Let's begin with the surface that the binder covers. It is mostly helical, with a short loop running along one edge, and it mixes greasy patches with charged side chains of both signs. It belongs to an HxlR family transcriptional regulator from Bacteroidota, and the chain shown may be only one domain of it. The binder is a nanobody, a single antibody domain that reaches its target mainly through three loops, CDR1, CDR2 and CDR3.

Target sequence: MYERKLPVETECGLHLFMEVLNGKWKIKLIWCIHCGINRPGELRRKIPKASRRLLDTQLTQLVEHGILSKTSFDQKPLKVEYKLTRLGESLIPVIESTAKWGEANRSILEPLFSPV

Starting nanobody, our first reference: QVQLQESGGGLVQAGGSLRLSCAASGGTLKRYIMGWFRQAPGKEREFVAASSWNGDRTYYADSVRGRFTISRDNAKNTVYLEMNSLKPEDTAVYYCAADPPFLDDISDPADWLFWGQGTQVTVSS

The two are predicted to dock like this:
Amino acid sequence: MYERKLPVETECGLHLFMEVLNGKWKIKLIWCIHCGINRPGELRRKIPKASRRLLDTQLTQLVEHGILSKTSFDQKPLKVEYKLTRLGESLIPVIESTAKWGEANRSILEPLFSPV
Amino acid sequence: QVQLQESGGGLVQAGGSLRLSCAASGGTLKRYIMGWFRQAPGKEREFVAASSWNGDRTYYADSVRGRFTISRDNAKNTVYLEMNSLKPEDTAVYYCAADPPFLDDISDPADWLFWGQGTQVTVSS
Repeated sequence: MYERKLPVETECGLHLFMEVLNGKWKIKLIWCIHCGINRPGELRRKIPKASRRLLDTQLTQLVEHGILSKTSFDQKPLKVEYKLTRLGESLIPVIESTAKWGEANRSILEPLFSPV
Repeated sequence: QVQLQESGGGLVQAGGSLRLSCAASGGTLKRYIMGWFRQAPGKEREFVAASSWNGDRTYYADSVRGRFTISRDNAKNTVYLEMNSLKPEDTAVYYCAADPPFLDDISDPADWLFWGQGTQVTVSS
């Protein structure tokens, strides 16, 4: 569990947004879960560059921040599913806007990150 | 979860044209990369075409490039495959597929999560 030792800034909503999405894979996790990919094993297969530990940490943080809910089914093997909360669903239009910005600027941005 | 239903298959003479449709329900197509695959009898399912989540980029197998066109209409929640200059070798069951737009290998059917039931296309000589 991540604990913050300093007060969270509250003057601007941007800071709150940054605290919620502070993690390299959180946006991909939210989008995948929105698309119906909601079990830990499936999510790991869709994000193979991320370690299991990091994805589990970021999923846990998203649950703690109220973006995801987690359901554990008492069966063998144990079944775990994630779901977007109402708060989490409200992020989807915001994330879509960031994706549109990336696509509109692909010609500038993509060469910065492509190996030659 | 998104559900996909293909239509528009049928029998056509070589050199002819068909348009396949894939209607989506239970989700909006603008969240997904969309693709078409096909499977001829006795063969493995193979990639045909894909359209990026916003439609700006399209991808084609070499065997269909220049003859087939993938397009999407996000307002109608539908993706299309325009097939021109059809050959007997194009005879197959055609499948619509969807996945979040983070695929490593769009040509590998194992990477795609959501599938339609398929529609038969038969090209006679």

Residues are counted straight along each chain, not by an antibody numbering scheme. And please keep this in mind throughout: nobody has measured binding for any of these designs, so the structures and the outcomes alike are computed predictions.

On the target, the helices contribute Lys28, Trp31, Cys32, His34, Cys35, Glu42, Lys46, Ile92, Glu96, Ala99, Lys100, Glu103 and Arg106. The loop adds Gly36, Ile37 and Asn38. In the starting model, the binder's CDR1 sits near target Trp31 and Glu96, CDR2 lies over the stretch from Ala99 to Arg106, and CDR3 spans the region from Lys28 to Lys46. Each variant below changes the reference, meaning the best design so far.

### Variant 1: W53L

Logged: W53L. Predicted affinity for the target: far worse. The reference stays as it is.

Trp53 sits in CDR2. In the reference it lies against target Trp31, Ala99, Lys100 and Glu103, and it also hydrogen-bonds to Glu103. With Leu53 the model no longer settles on a trustworthy placement, so there are no new contacts to read. A likely reason is that leucine is smaller, is not aromatic and cannot make that hydrogen bond.

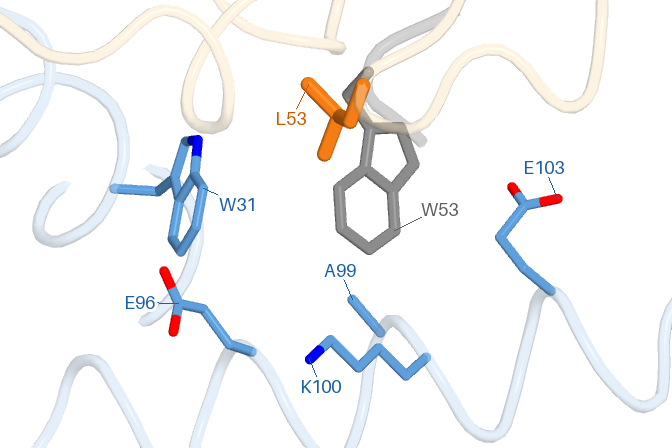
W53L in close-up, with the old side chain in gray, the new one in orange and target residues Trp31, Glu96, Ala99, Lys100 and Glu103 in blue. The close-ups each come from a single predicted structure, whose polar contacts are dashed; the text goes by what most predictions agree on, which may be fewer bonds.

### Variant 2: F114V

The F114V variant binds the target much worse, probably; that is the prediction, and the reference is unchanged.

Phe114 is near the end of CDR3, where it rests on target Gly36. Valine is still greasy, but the model offers no reliable pose for it. Perhaps the smaller side chain fills too little space beside the glycine. That is an inference, since the new contacts can't be seen.

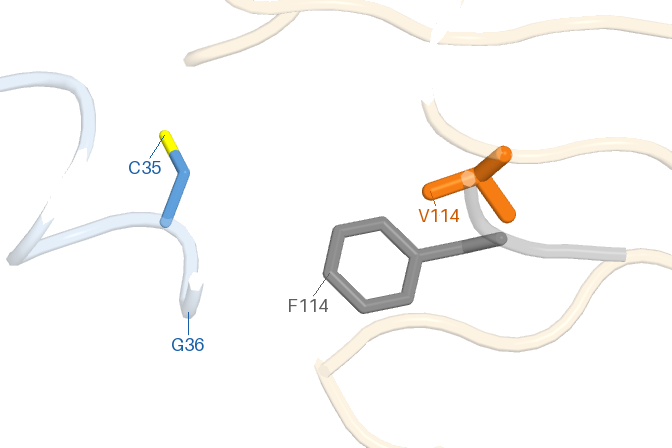
F114V in close-up, beside target residues Cys35 and Gly36.

### Variant 3: F102D

When you put F102D into the binder, predicted affinity for the target falls, and falls a long way. We keep the same reference.

Phe102 is in CDR3, and its ring covers target Lys28, Trp31 and Cys32. Asp102 is small and negatively charged, and the complex is no longer placed with confidence. Aspartate might be expected to like Lys28, but it has no greasy surface to offer Trp31, which may be the larger loss.

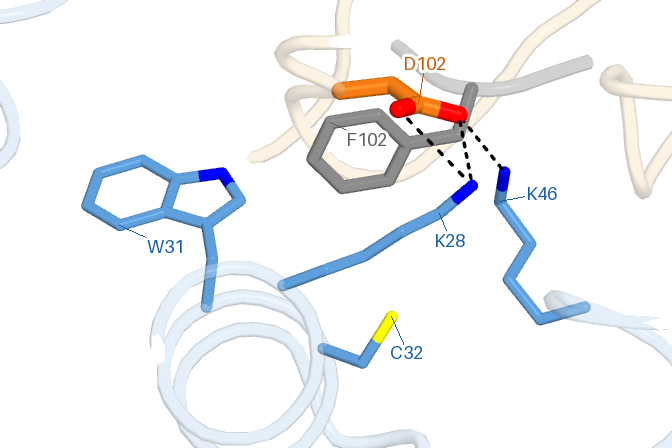
F102D in close-up, with target residues Lys28, Trp31, Cys32 and Lys46.

### Variant 4: D99Y/P100E/F114I

The D99Y/P100E/F114I form of the binder grips the target far less tightly, according to the prediction. The reference carries on.

All three mutations are in CDR3. In the reference, Asp99 forms a salt bridge with target Lys46, Pro100 nestles against Cys32, Cys35 and Ile37, and Phe114 rests on Gly36. The variant has no dependable pose. Tyr99 gives up the charge that pairs with Lys46, which could contribute, but three mutations arrive together and we can't divide the blame.

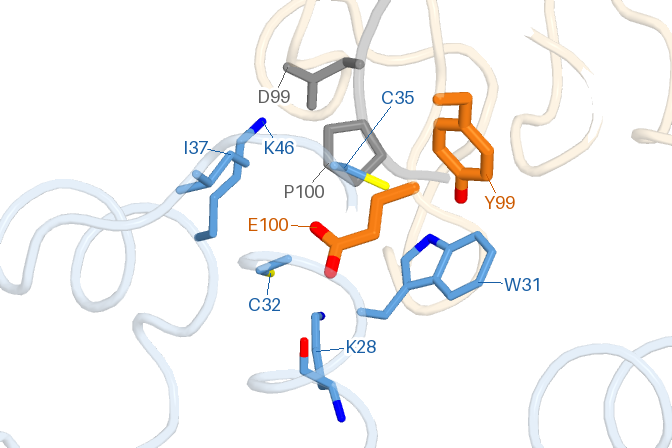
D99Y and P100E in close-up, with target residues Lys28, Trp31, Cys32, Cys35, Ile37 and Lys46.

### Variant 5: D99I

D99I versus the reference, on predicted binding: a large advantage to the reference, which therefore stays.

Here position 99 changes alone. Asp99 pairs its negative charge with the positive charge of target Lys46. Isoleucine has no charge and can't form that salt bridge, which probably matters. Once again the model finds no pose it can stand behind, so whatever Ile99 would touch remains unknown.

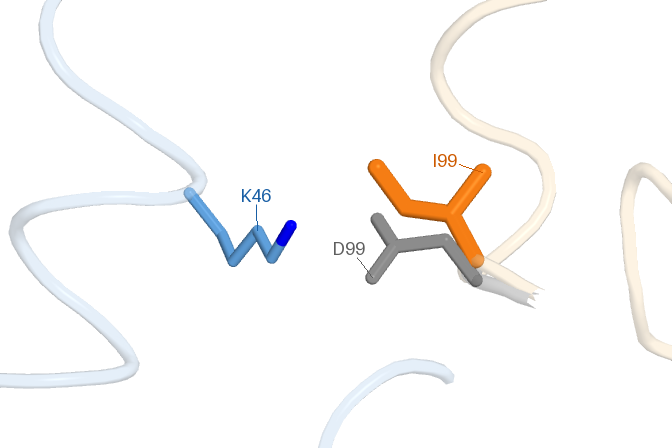
D99I laid onto the earlier design's pose, next to target residue Lys46.

### Variant 6: R31K/P100S/L113K

The binder is changed by R31K/P100S/L113K. What follows for binding is a predicted enhancement, and this variant becomes the new reference.

In CDR1, Arg31 touches target Trp31 and His34, hydrogen-bonds to His34 and forms a salt bridge with Glu96. Lys31 loses that salt bridge, but it keeps the backbone hydrogen bond to Trp31, reaches Cys35 and hydrogen-bonds to the backbone of His34. In CDR3, Ser100 still sits on Cys32 and Cys35 but leaves Ile37. Leu113, which only touched Ile37, becomes Lys113, now in a salt bridge with Glu42 and hydrogen-bonded to the backbone of Gly36. The new pairing of opposite charges is a plausible source of the gain, though the three mutations aren't separated.

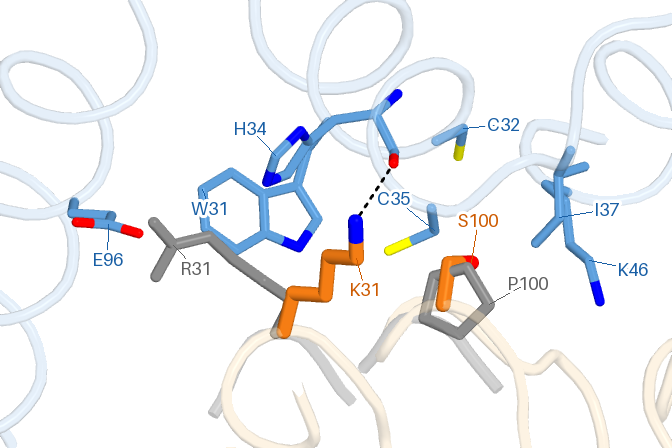
R31K and P100S in close-up, with target residues Trp31, Cys32, His34, Cys35, Ile37, Lys46 and Glu96.

### Variant 7: F102L

Logged: F102L. Predicted affinity for the target: far worse. The reference from the previous variant remains.

This time there is a pose to read. Phe102 covers target Lys28, Trp31 and Cys32, whereas Leu102 touches only Lys28. The binder's Lys31 also loses its packing on Trp31. Leucine is greasy too, so greasiness alone doesn't seem to be enough here; the larger aromatic ring probably matters.

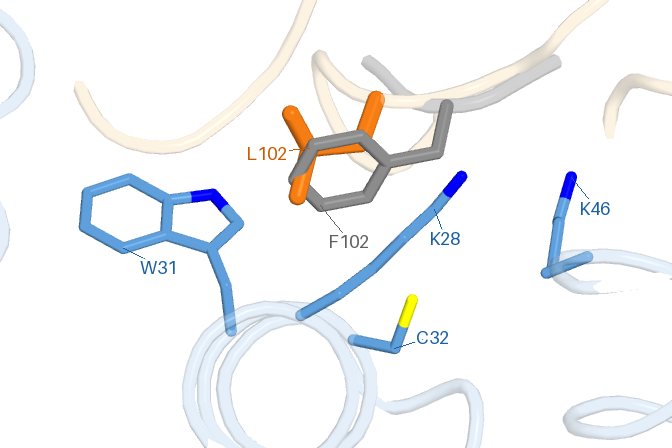
F102L in close-up, with target residues Lys28, Trp31, Cys32 and Lys46.

### Variant 8: K31R

The K31R variant binds the target better, probably. On that prediction it becomes the new reference.

This puts arginine back at position 31 while Ser100 and Lys113 stay. Arg31 recovers the salt bridge with target Glu96 and the side-chain hydrogen bond to His34. It gives up Cys35 but gains Ile92, and still packs on Trp31 and His34. Elsewhere, Trp53 now touches Glu96, while Lys113 and Phe114 both reach Ile37. The regained charge pair is a reasonable explanation. It also suggests that R31K was not what helped in the earlier triple change.

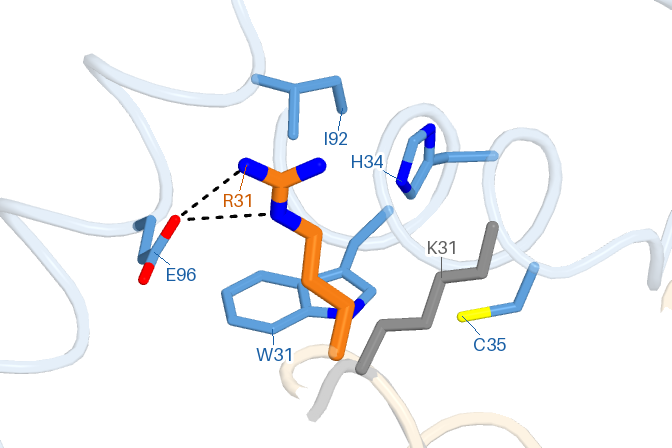
K31R in close-up, with target residues Trp31, His34, Cys35, Ile92 and Glu96.

### Variant 9: Y32F/W53Y/S100M

When you put Y32F/W53Y/S100M into the binder, predicted affinity for the target falls sharply. The reference holds its place.

One mutation falls in each loop. Tyr32 hydrogen-bonds to the backbone of target Cys35, and phenylalanine has no hydroxyl to do so. Trp53 spans Trp31, Glu96, Ala99, Lys100 and Glu103, and Tyr53 is smaller. Ser100 sits on Cys32 and Cys35, where Met100 is bulkier. Any of these could hurt, but with no confident model and three mutations at once, we can't say which does.

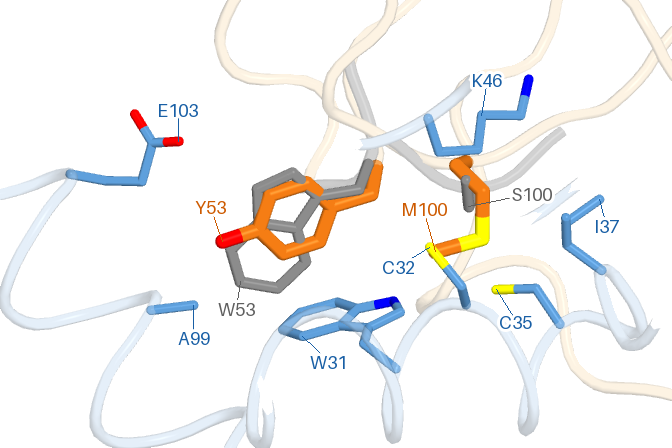
W53Y and S100M laid onto the earlier design's pose, with target residues Trp31, Cys32, Cys35, Ile37, Lys46, Ala99 and Glu103.

### Variant 10: F102N

The F102N form of the binder grips the target far less tightly, or so the model expects. No change to the reference.

We are back at the CDR3 ring that covers target Lys28, Trp31 and Cys32. Asparagine is polar but uncharged, and it gives no trustworthy pose. The simplest inference is the loss of a large aromatic surface against Trp31, which fits the aspartate and leucine variants as well.

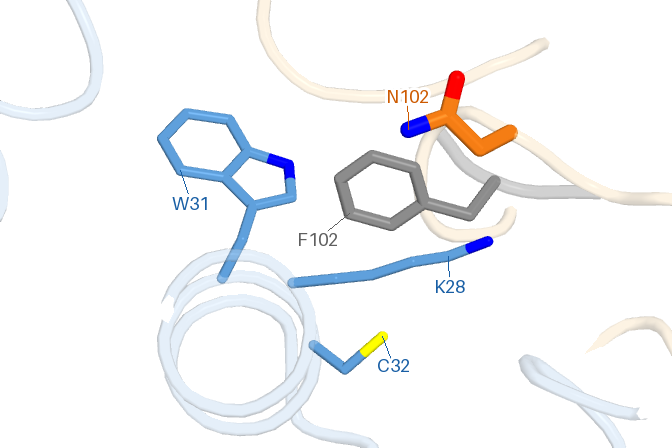
F102N in close-up, with target residues Lys28, Trp31 and Cys32.

### Variant 11: R31F

R31F versus the reference, on predicted binding: advantage to the variant. It becomes the new reference.

Arg31 gives up its salt bridge with target Glu96 and its side-chain hydrogen bond to His34. Phe31 keeps the backbone hydrogen bond to Trp31 and packs on Trp31, His34, Ile92 and Glu96. So a charged contact is traded for an aromatic one, and the prediction favors the trade. Probably the ring suits the greasy and aromatic neighbors, Trp31 and Ile92, better than a charged chain does.

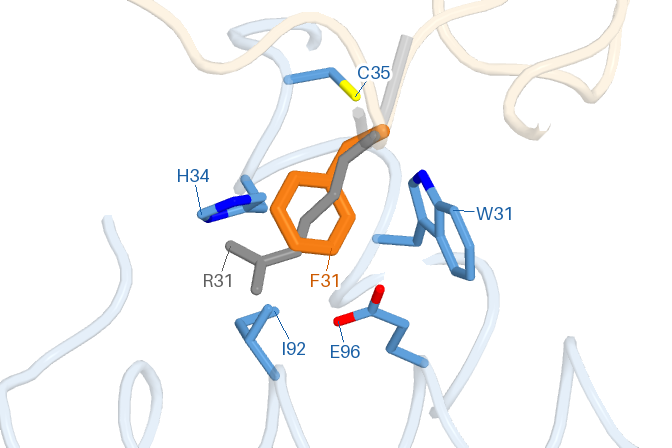
R31F in close-up, with target residues Trp31, His34, Cys35, Ile92 and Glu96.

### Variant 12: K30W/F31A/D111G

The binder is changed by K30W/F31A/D111G. What follows for binding is a severe impairment, as predicted, and the reference stays.

Trp30 packs on target Trp31 and Glu96 but loses lysine's salt bridge with Glu96. Ala31 keeps the backbone hydrogen bond to Trp31, yet no longer touches His34, Ile92 or Glu96. Gly111, in CDR3, retains its backbone hydrogen bond to Lys46. Farther off, Trp53 loses Glu96 and Phe114 loses Ile37. The lost charge pair and the shrunken side chain at 31 are both likely contributors, but their shares can't be separated.

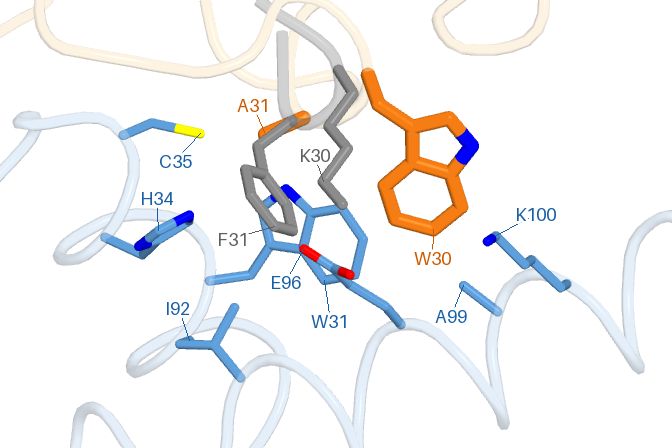
K30W and F31A in close-up, with target residues Trp31, His34, Cys35, Ile92, Glu96, Ala99 and Lys100.

### Variant 13: S100R

Logged: S100R. Predicted affinity for the target: far worse. The reference is kept.

Ser100 is a small CDR3 residue resting on target Cys32 and Cys35. Arginine is long and positively charged, and the model can't place the complex reliably. Most likely there is little room for such bulk against the two cysteines, though no new contacts are available to confirm it.

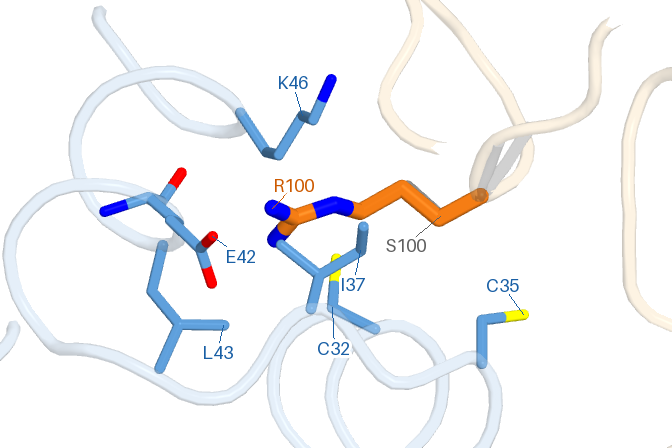
S100R laid onto the earlier design's pose, with target residues Cys32, Cys35, Ile37, Glu42, Leu43 and Lys46.

### Variant 14: L103N

The L103N variant binds the target about equally, probably. With no predicted gain, the reference isn't replaced.

Leu103 is in CDR3, right beside Phe102, but it makes only marginal contact with target Lys46. Asn103 does the same. A greasy side chain becomes a polar one, and little changes, presumably because this position contributes so little to the interface.

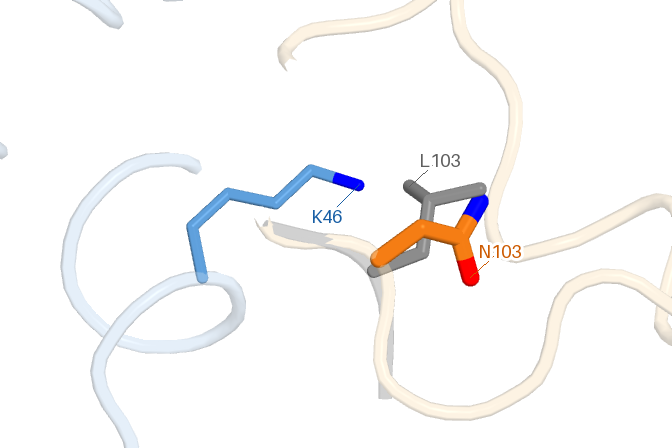
L103N in close-up, next to target residue Lys46.

### Variant 15: K30R/Y32W/K113Q

When you put K30R/Y32W/K113Q into the binder, predicted affinity for the target falls by a large margin. The reference stands.

Arg30 keeps the salt bridge with target Glu96 but loses its packing there. Trp32 still packs on Cys35 and hydrogen-bonds to its backbone. Gln113 still touches Ile37 and Glu42 and hydrogen-bonds to Glu42, but it loses the salt bridge and the hydrogen bond to the backbone of Gly36. Losing a charge pair may hurt, yet so much contact survives that the size of the drop isn't fully explained.

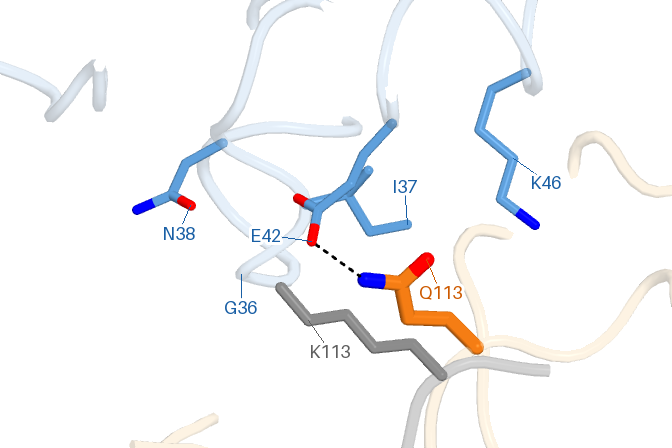
K113Q in close-up, with target residues Gly36, Ile37, Asn38, Glu42 and Lys46.

### The design we end with

The best design overall is the reference set by R31F. It differs from the start by R31F, P100S and L113K, and it is predicted to bind far better.

Final sequence: QVQLQESGGGLVQAGGSLRLSCAASGGTLKFYIMGWFRQAPGKEREFVAASSWNGDRTYYADSVRGRFTISRDNAKNTVYLEMNSLKPEDTAVYYCAADSPFLDDISDPADWKFWGQGTQVTVSS

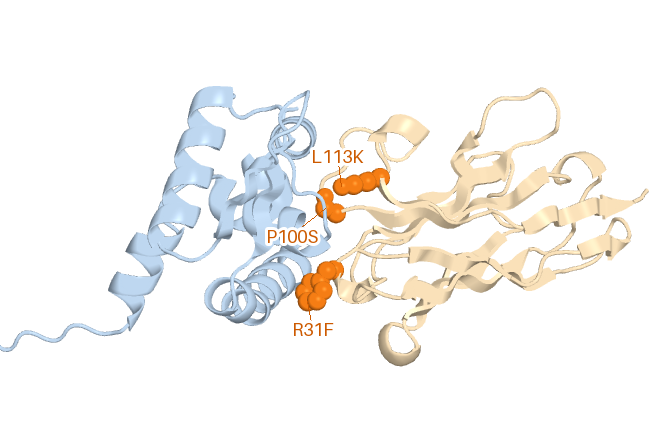
The whole final complex, with the target in pale blue, the binder in pale orange and the side chains that differ from the start as orange spheres.

### What this target wants from a binder

The predictions favor a large aromatic at the center of CDR3. Phe102 covers target Lys28, Trp31 and Cys32, and aspartate, asparagine and leucine all fare far worse there. Trp53 looks similarly valuable over Trp31 and the helix bearing Glu103: leucine alone is strongly disfavored, while tyrosine was seen only in company. At Phe114, valine is too little.

Charge should match its partner. Asp99 faces Lys46, and isoleucine alone costs a great deal. Lys113 facing Glu42 and Lys30 facing Glu96 make sense for the same reason, but their replacements always came in groups, so that advice is softer. The same caution covers Tyr32.

At position 31, against Trp31 and Ile92, the later single mutations favor phenylalanine over arginine and arginine over lysine. At position 100, keep the side chain small beside Cys32 and Cys35: serine sits in the best design, though never tested alone against proline, and arginine is strongly disfavored. Position 103 seems free to vary, at least from leucine to asparagine.

So the things to avoid are shrinking the aromatics, dropping the charge opposite Lys46, and forcing bulk against the cysteines.